# Varying a nanobody against a clostridial PTS IIA subunit

The target is the lactose/cellobiose-specific IIA subunit of the PTS system from Clostridia.

Target sequence: MNKENLEECIFSVIGYSGMAKYYASEAIKSAKNGDFKEADEHLKKSDDEFSKAQDAEAALAKIGDKKSKECGELILIHSQDHFMGTITYRELAKEMVDMCRKYSDMEKNLVERIEKLEKEK

Starting nanobody, numbered sequentially along the chain: EVQLVESGGGLVQPGGSLRLSCAASGFTSSIQMMGWFRQAPGQEREFVALIYIPPGMTDYSDSARGRFTISRDNAKNTVYLQMNSLKPEDTGVYFCAARIYSEGGLSDILFYWGQGTQVTVSS

Predicted complex (target, then binder):
């Protein structure tokens, strides 16, 4: 019965990949503002959405060979571009959050040292 | 019962504009995504645009990008497809699609299609 199963999988890969990227982007924004609890919550939401994208991608891979000529190669390429781009984006977002955390810690330490020096005149 | 009802199709000259609407009713669970596919005569259905309901993230096919805009009325379960600079190649039946969140996190059987609305771009 699933003659439209291919389009549904494509729609889902695009949507879930996009949401995973969106949450990863929100995590970066939170980290830049020093809100690391919220950044971690966004990364978790990104992981949840990406898990759904992986399930949809796996389903698409199982049926893509059978219907590649009927579906049109451009729509399959578009969904794969979203999925692969999201993998890379999420890895970089996690590194960016970590860098922001380290920067925040270093800034706090340096400010404390400067304030101590200024008080001792 | 779940329904997706498209409207706004019609005949338009090249370079013209149309605005499609898709009204969703009867959904008991939250809609995750809504979007548009189209089917030209003698061709397979192809993706046009989607919107992820919260937070409103959108995506488009290459043929739609820059000319079409998908949007949502937050007060309603209604999405719109504003189609500008229409070309004869845009002719086809435009289908609304929706995916809803299932209770168990699985949602393959909770994907819905509308009946379609005809768009014809011709001199």
């Amino acid at each position: 019965m699933n003659k439209e199963n291919l389009e549904e999988c494509i729609f889902s890969v695009i949507g879930y990949s996009g949401m995973a990227k969106y949450y990863a982007s929100e995590a970066i924004k939170s980290a830049k503002n020093g809100d690391f609890k919220e950044a971690d919550e966004h990364l978790k939401k990104s992981d949840d959405e990406f898990s759904k994208a992986q399930d949809a991608e796996a389903a698409l891979a199982k049926i893509g060979d059978k219907k590649s000529k009927e579906c049109g190669e451009l729509i399959l390429i578009h969904s794969q571009d979203h999925f692969m781009g999201t993998i890379t984006y999420r890895e970089l977002a996690k590194e960016m959050v970590d860098m922001c955390r380290k920067y925040s810690d270093m800034e706090k330490n340096l400010v404390e040292r400067i304030e101590k020096l200024e008080k001792e005149k | 019962e779940v329904q997706l009802v498209e409207s706004g199709g019609g005949l338009v000259q090249p370079g013209g504009s149309l605005r499609l609407s898709c009204a969703a009713s009867g959904f008991t669970s939250s809609i995750q995504m809504m979007g548009w596919f189209r089917q030209a005569p003698g061709q397979e259905r192809e993706f046009v645009a989607l919107i992820y309901i919260p937070p409103g993230m959108t995506d488009y096919s290459d043929s739609a990008r820059g000319r079409f805009t998908i949007s949502r009325d937050n007060a309603k379960n209604t999405v719109y497809l504003q189609m500008n600079s229409l070309k004869p190649e845009d002719t086809g039946v435009y289908f609304c699609a929706a995916r809803i969140y299932s209770e168990g996190g699985l949602s393959d059987i909770l994907f819905y299609w509308g009946q379609g609305t005809q768009v014809t771009v011709s001199s």

All structures and binding outcomes here are computed predictions, not measurements.

## CDR1 and the target's Y16

Design 1 carries Q32E: a better binder, by prediction. In CDR1, the nanobody's Q32 hydrogen-bonds to target Y16. Glutamate keeps that bond, packs against the tyrosine and forms a salt bridge with target K52. These gains plausibly outweigh the cost of placing a negative charge near target E49. This variant becomes the working design.

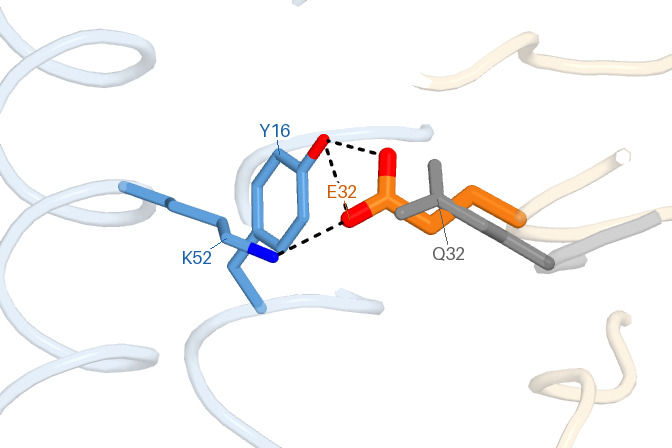
Q32E beside target Y16 and K52, with the old side chain in gray, the new one in orange and target residues in blue. These views use one predicted model apiece and draw its polar contacts as dashes; the description keeps to bonds found in a majority of the models.

## The nonpolar stretch from target F11 to Y22

The bottom line on P55L, design 2, is far poorer predicted binding. The CDR2 proline rests against target M19 and Y22, whereas the leucine variant has no reliably modelled placement. Leucine is also nonpolar, so proline's compact shape or its restraint on the loop may be what matters. P55 stays.

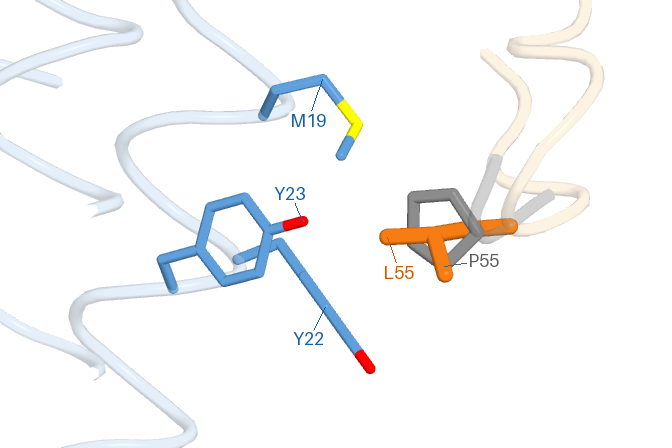
P55L beside target M19, Y22 and Y23.

Design 3, combining L50H, Y52N and F111R, is worth a look because it is predicted to impair binding severely. In the working design's CDR2, L50 lies against target F11, I14 and G15, while Y52 covers target G15, Y16 and M19 and hydrogen-bonds to E49. In CDR3, F111 meets target E8 and F11. The variant's contacts are uncertain, and the loss cannot be assigned to any one mutation. The set is dropped.

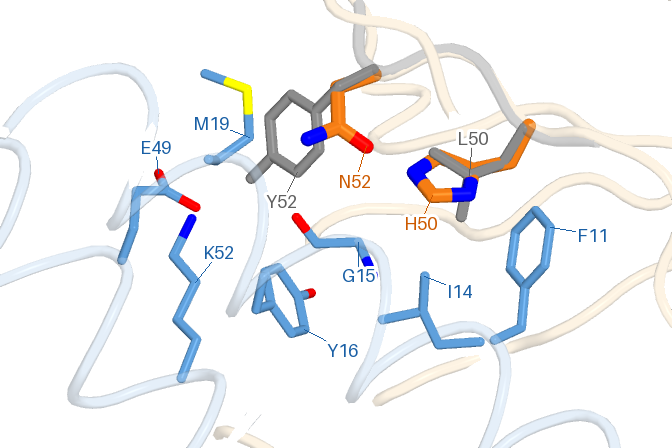
Y52N and L50H, laid onto the working design's pose, near target F11, I14, G15, Y16 and M19.

As for L50K, design 4, the nanobody is expected to bind far worse. Lysine brings a charge to the spot where leucine meets target F11, I14 and G15, and no dependable complex emerges. The likely problem is that burying a charge strips away its water, and this nonpolar patch offers nothing in return. L50 is retained.

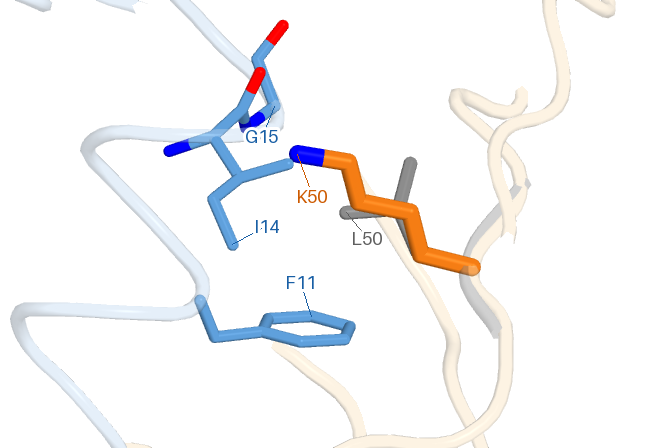
L50K, superimposed on the working design's pose, with target F11, I14 and G15.

Design 5 carries M33A: a far worse binder in the prediction. The CDR1 methionine spans target F11, G15 and Y16. Because glycine has no side chain, it leaves a hollow on a helix that a long, flexible partner can fill. Alanine probably falls short, although its position cannot be modelled with confidence. M33 stays.

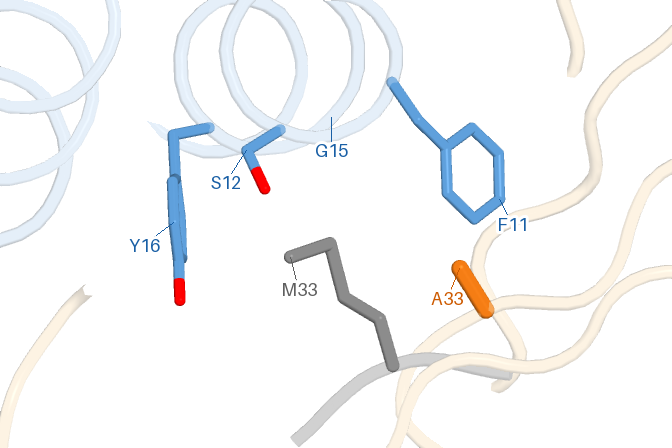
M33A beside target F11, S12, G15 and Y16.

For M34H, design 6, the bottom line is that predicted binding is essentially unaffected. Methionine and histidine alike only graze target F11 from this CDR1 position, which suggests that it contributes much less to the interface than its neighbour. The mutation is not carried forward.

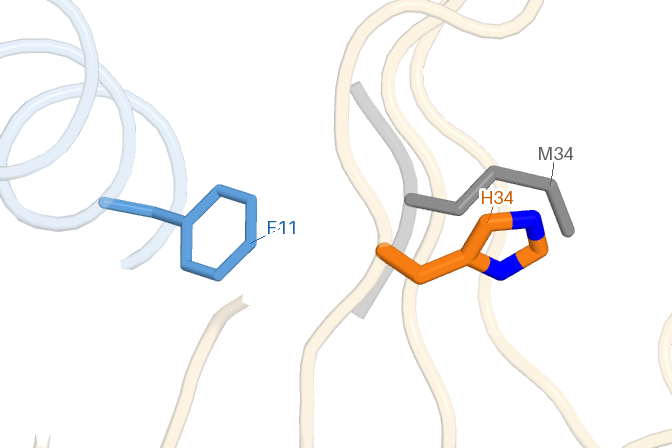
M34H with target F11.

P55G, design 7, merits a look because it weakens predicted binding. It removes the ring that sits on target M19 and Y22, and leaves the binding geometry unresolved. The penalty is smaller than with leucine, but both results fit a need for proline's shape or rigidity. The working design is unchanged.

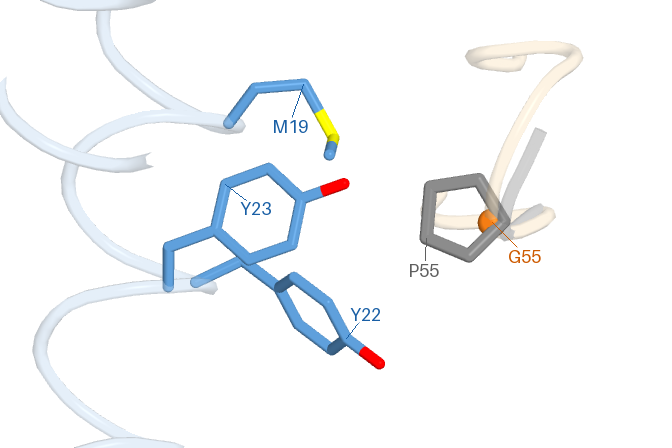
P55G, laid onto the working design's pose, near target M19, Y22 and Y23.

## Around target Y16 and out to H82

As for E32F, design 8, the nanobody ends up binding far worse in the model, with no convincing placement on the target. Phenylalanine can supply neither glutamate's hydrogen bond to target Y16 nor its salt bridge with target K52. An aromatic ring is apparently no substitute for that polar chemistry, and E32 remains.

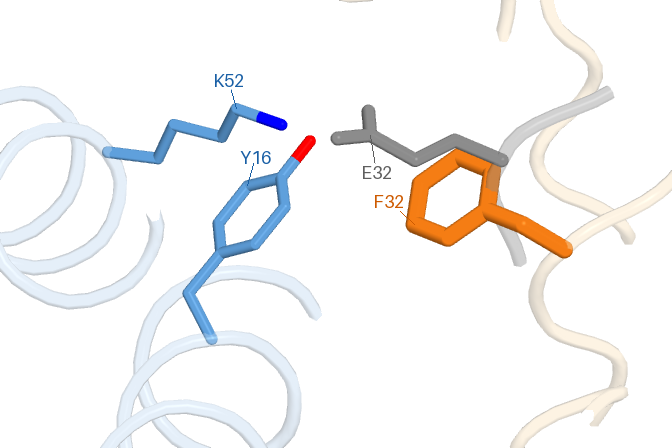
E32F beside target Y16 and K52.

Design 9 carries Y52Q: a far worse predicted binder. The nanobody gives up the tyrosine that lies over target G15, Y16 and M19 and hydrogen-bonds to E49. There is no trustworthy structure to show what glutamine does instead, but its flexible side chain may place the amide poorly against the helix. The mutation is set aside.

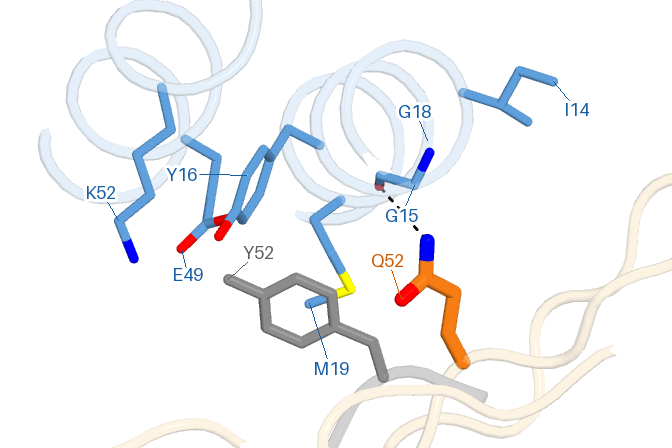
Y52Q among target G15, Y16, M19 and E49.

The bottom line on S29F, S30G and D59S, design 10, is improved predicted binding. CDR1 positions 29 and 30 make no lasting contact with the target before or after. In CDR2, D59 packs against target I14, while serine only brushes target I14, G18 and H82.

Elsewhere, the nanobody's R99 gains a salt bridge with target E8 and packing against F11, and its D62 comes near the like-charged target D81. Its E32 loses both the salt bridge with target K52 and the unfavorable approach to E49. Removing a charge beside a nonpolar residue may help, as may reshaping CDR1, but the effects cannot be separated. All three mutations enter the working design.

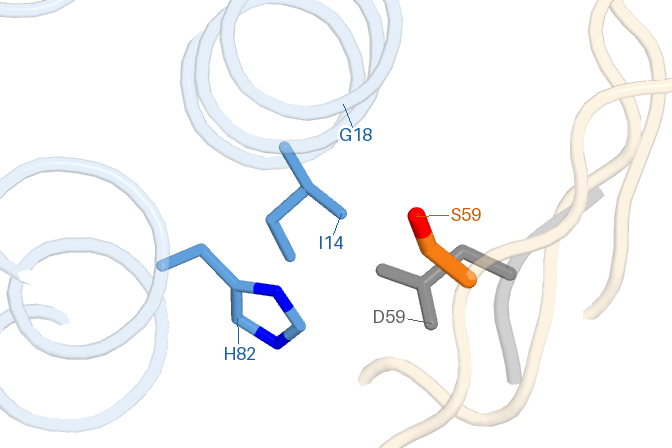
D59S beside target I14, G18 and H82.

## The CDR loops along the target helix from E7 to Y22

Design 11, with M33A, Y52L and P55G, deserves a look because it greatly impairs predicted binding. Together the original side chains cover target F11, G15, Y16, M19 and Y22, and without them no clear binding mode appears. M33A and P55G are each unfavorable alone in an earlier background, so the result says little about Y52L. None is kept.

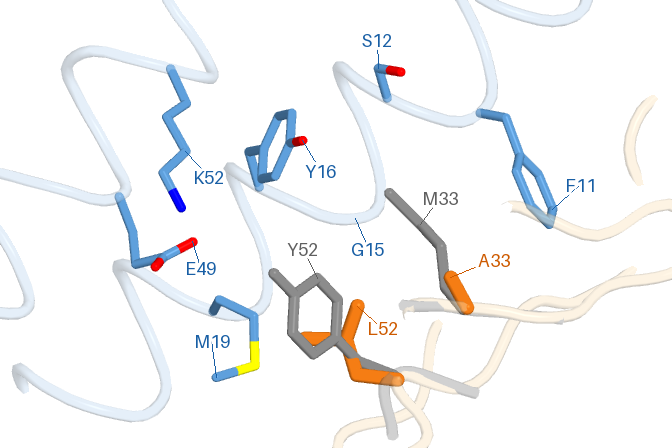
Y52L and M33A, overlaid on the working design's pose, with target F11, G15, Y16 and M19.

As for S59Y, A97V and R99T, design 12, the nanobody is predicted to bind far worse. In CDR3, R99 pairs with target E8, lies against F11 and hydrogen-bonds to S12 and Y16. A short, neutral threonine is unlikely to do the same. The nanobody's S59 and A97 touch the target only lightly, the latter at F11, and larger residues might crowd those sites. With the variant's placement uncertain, either explanation is possible. The working design stands.

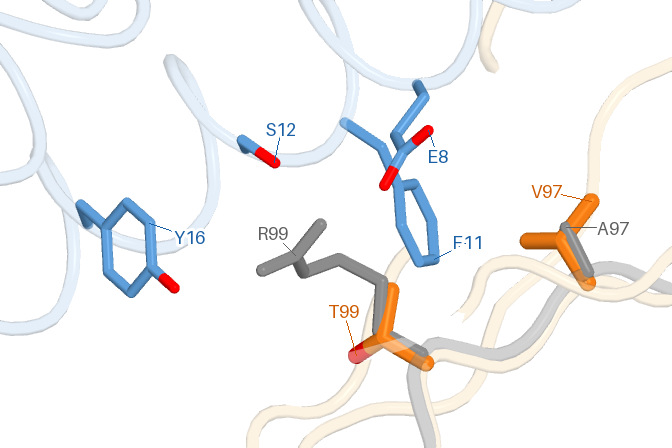
R99T and A97V, laid onto the working design's pose, near target E8, F11, S12 and Y16.

Design 13 carries M57A, R99F and F111R: a far worse binder, as computed. It shortens the CDR2 methionine that contacts target G15, G18, M19 and Y22, removes the arginine paired with target E8, and replaces the ring lying on target E7, E8 and F11. CDR3 still has an arginine and a phenylalanine, but they may not work in exchanged places. No reliable structure settles which change matters, and all are discarded.

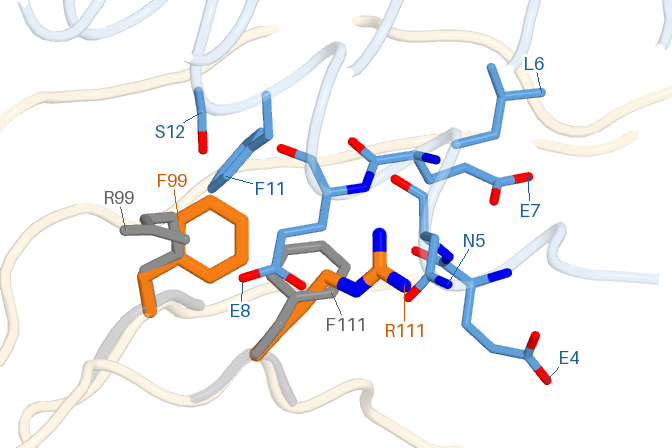
R99F and F111R, superimposed on the working design's pose, with target E7, E8, F11 and S12.

For Y52N alone, design 14, the bottom line is better predicted binding. Tyrosine here rests on target G15, Y16 and M19. Asparagine keeps the M19 contact and hydrogen-bonds to the backbone of target G15, while the nanobody's M57 loses its own contact with M19.

Glycine leaves the helix backbone accessible, and asparagine, one methylene shorter than glutamine, may have the length to use it, though the two amides are compared in different backgrounds. Y52N is also part of design 3, which shows how a combination can conceal a useful mutation. It now joins the working design.

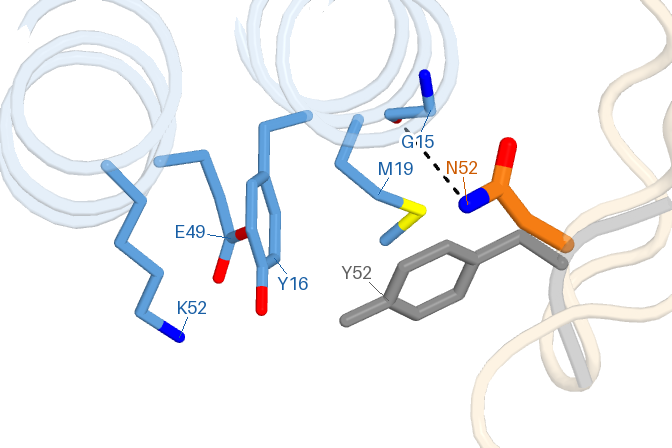
Y52N beside target G15, Y16 and M19.

M57S, design 15, is worth a look because it hardly moves predicted binding. Methionine lies against target G18 and Y22, and serine retains only the Y22 contact. A long nonpolar side chain therefore seems dispensable here. With no clear gain, the working design keeps M57.

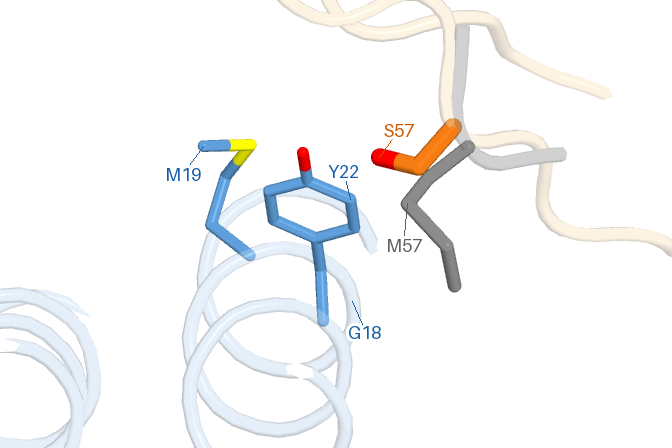
M57S beside target G18, M19 and Y22.

As for N52H, M57V and F111S, design 16, modelled binding ends up far worse. Histidine preserves the hydrogen bond to the target's G15 backbone and packs against G15, Y16 and M19. Valine meets target M19 and Y22 in place of G18 and Y22. Serine keeps phenylalanine's contact with target E8 but loses E7 and F11.

The nanobody's F47 also leaves target F11, and its R99 no longer hydrogen-bonds to target Y16. New contacts from its F37, E44 and A97, to target I10, I75 and F11 respectively, evidently do not compensate. Disturbed packing around F11 is a plausible cause, but no mutation is isolated, and none is adopted.

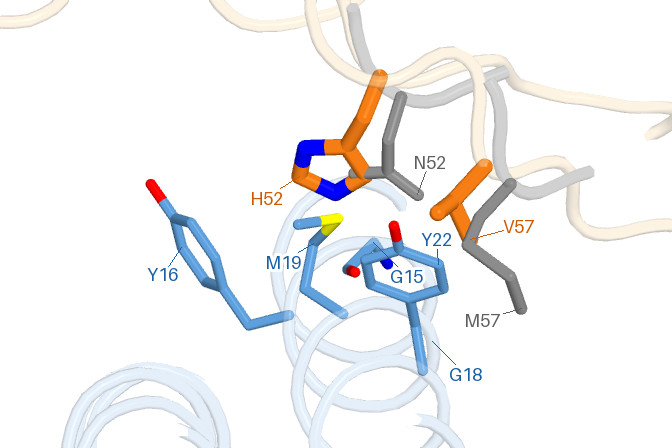
N52H and M57V among target G15, Y16, G18, M19 and Y22.

Design 17 carries E32Y, M33A and R99E: a far worse binder, by prediction. All three original residues contact target Y16, and the variant finds no well-defined position. Glutamate at 99 would probably repel target E8, and M33A is already unfavorable alone, but each mutation's share is unknown. The working design is unchanged.

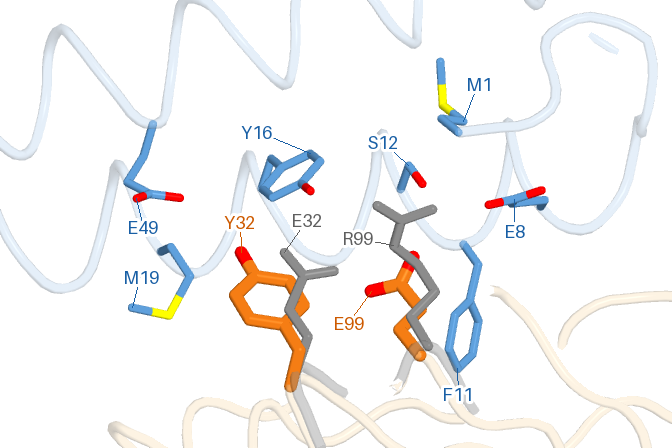
R99E and E32Y, laid onto the working design's pose, near target E8, F11, S12, Y16 and E49.

## The whole interface

The best of the series is design 14, which is predicted to bind far better than the start and has a confidently modelled interface. It carries S29F, S30G, Q32E, Y52N and D59S.

Its sequence: EVQLVESGGGLVQPGGSLRLSCAASGFTFGIEMMGWFRQAPGQEREFVALINIPPGMTSYSDSARGRFTISRDNAKNTVYLQMNSLKPEDTGVYFCAARIYSEGGLSDILFYWGQGTQVTVSS

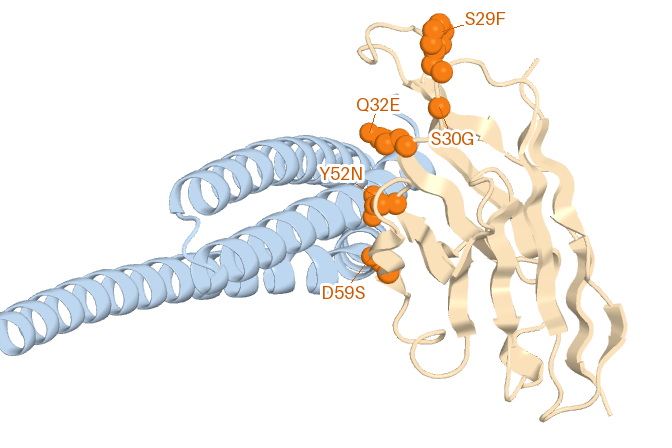
The final complex, with the target in pale blue, the nanobody in pale orange and side chains that differ from the start as orange spheres.

The predictions favor a nonpolar cover over target F11, I14 and G15, supplied by the nanobody's M33, F37, F47, L50 and F111, with its W113 alongside on target E7. Single mutations support a long side chain at 33 and an uncharged, hydrophobic one at 50. The case for F111 rests on its contacts and on combined mutations.

Around this core, they favor precisely placed polar groups on the nanobody: glutamate at 32 for target Y16, asparagine at 52 for the target's G15 backbone and, on less direct evidence, arginine at 99 for target E8, S12 and Y16. Proline at 55 suits target M19 and Y22, and the backbone of framework Y60 hydrogen-bonds to target H82. Nanobody positions 34 and 57 tolerate histidine and serine respectively, while the changes at 29, 30 and 59 are supported only as a group.

The changes to avoid, according to these predictions, are a positive charge at nanobody position 50, truncation at 33, phenylalanine at 32, glutamine at 52, loss of proline at 55, and combinations that remove R99 or F111.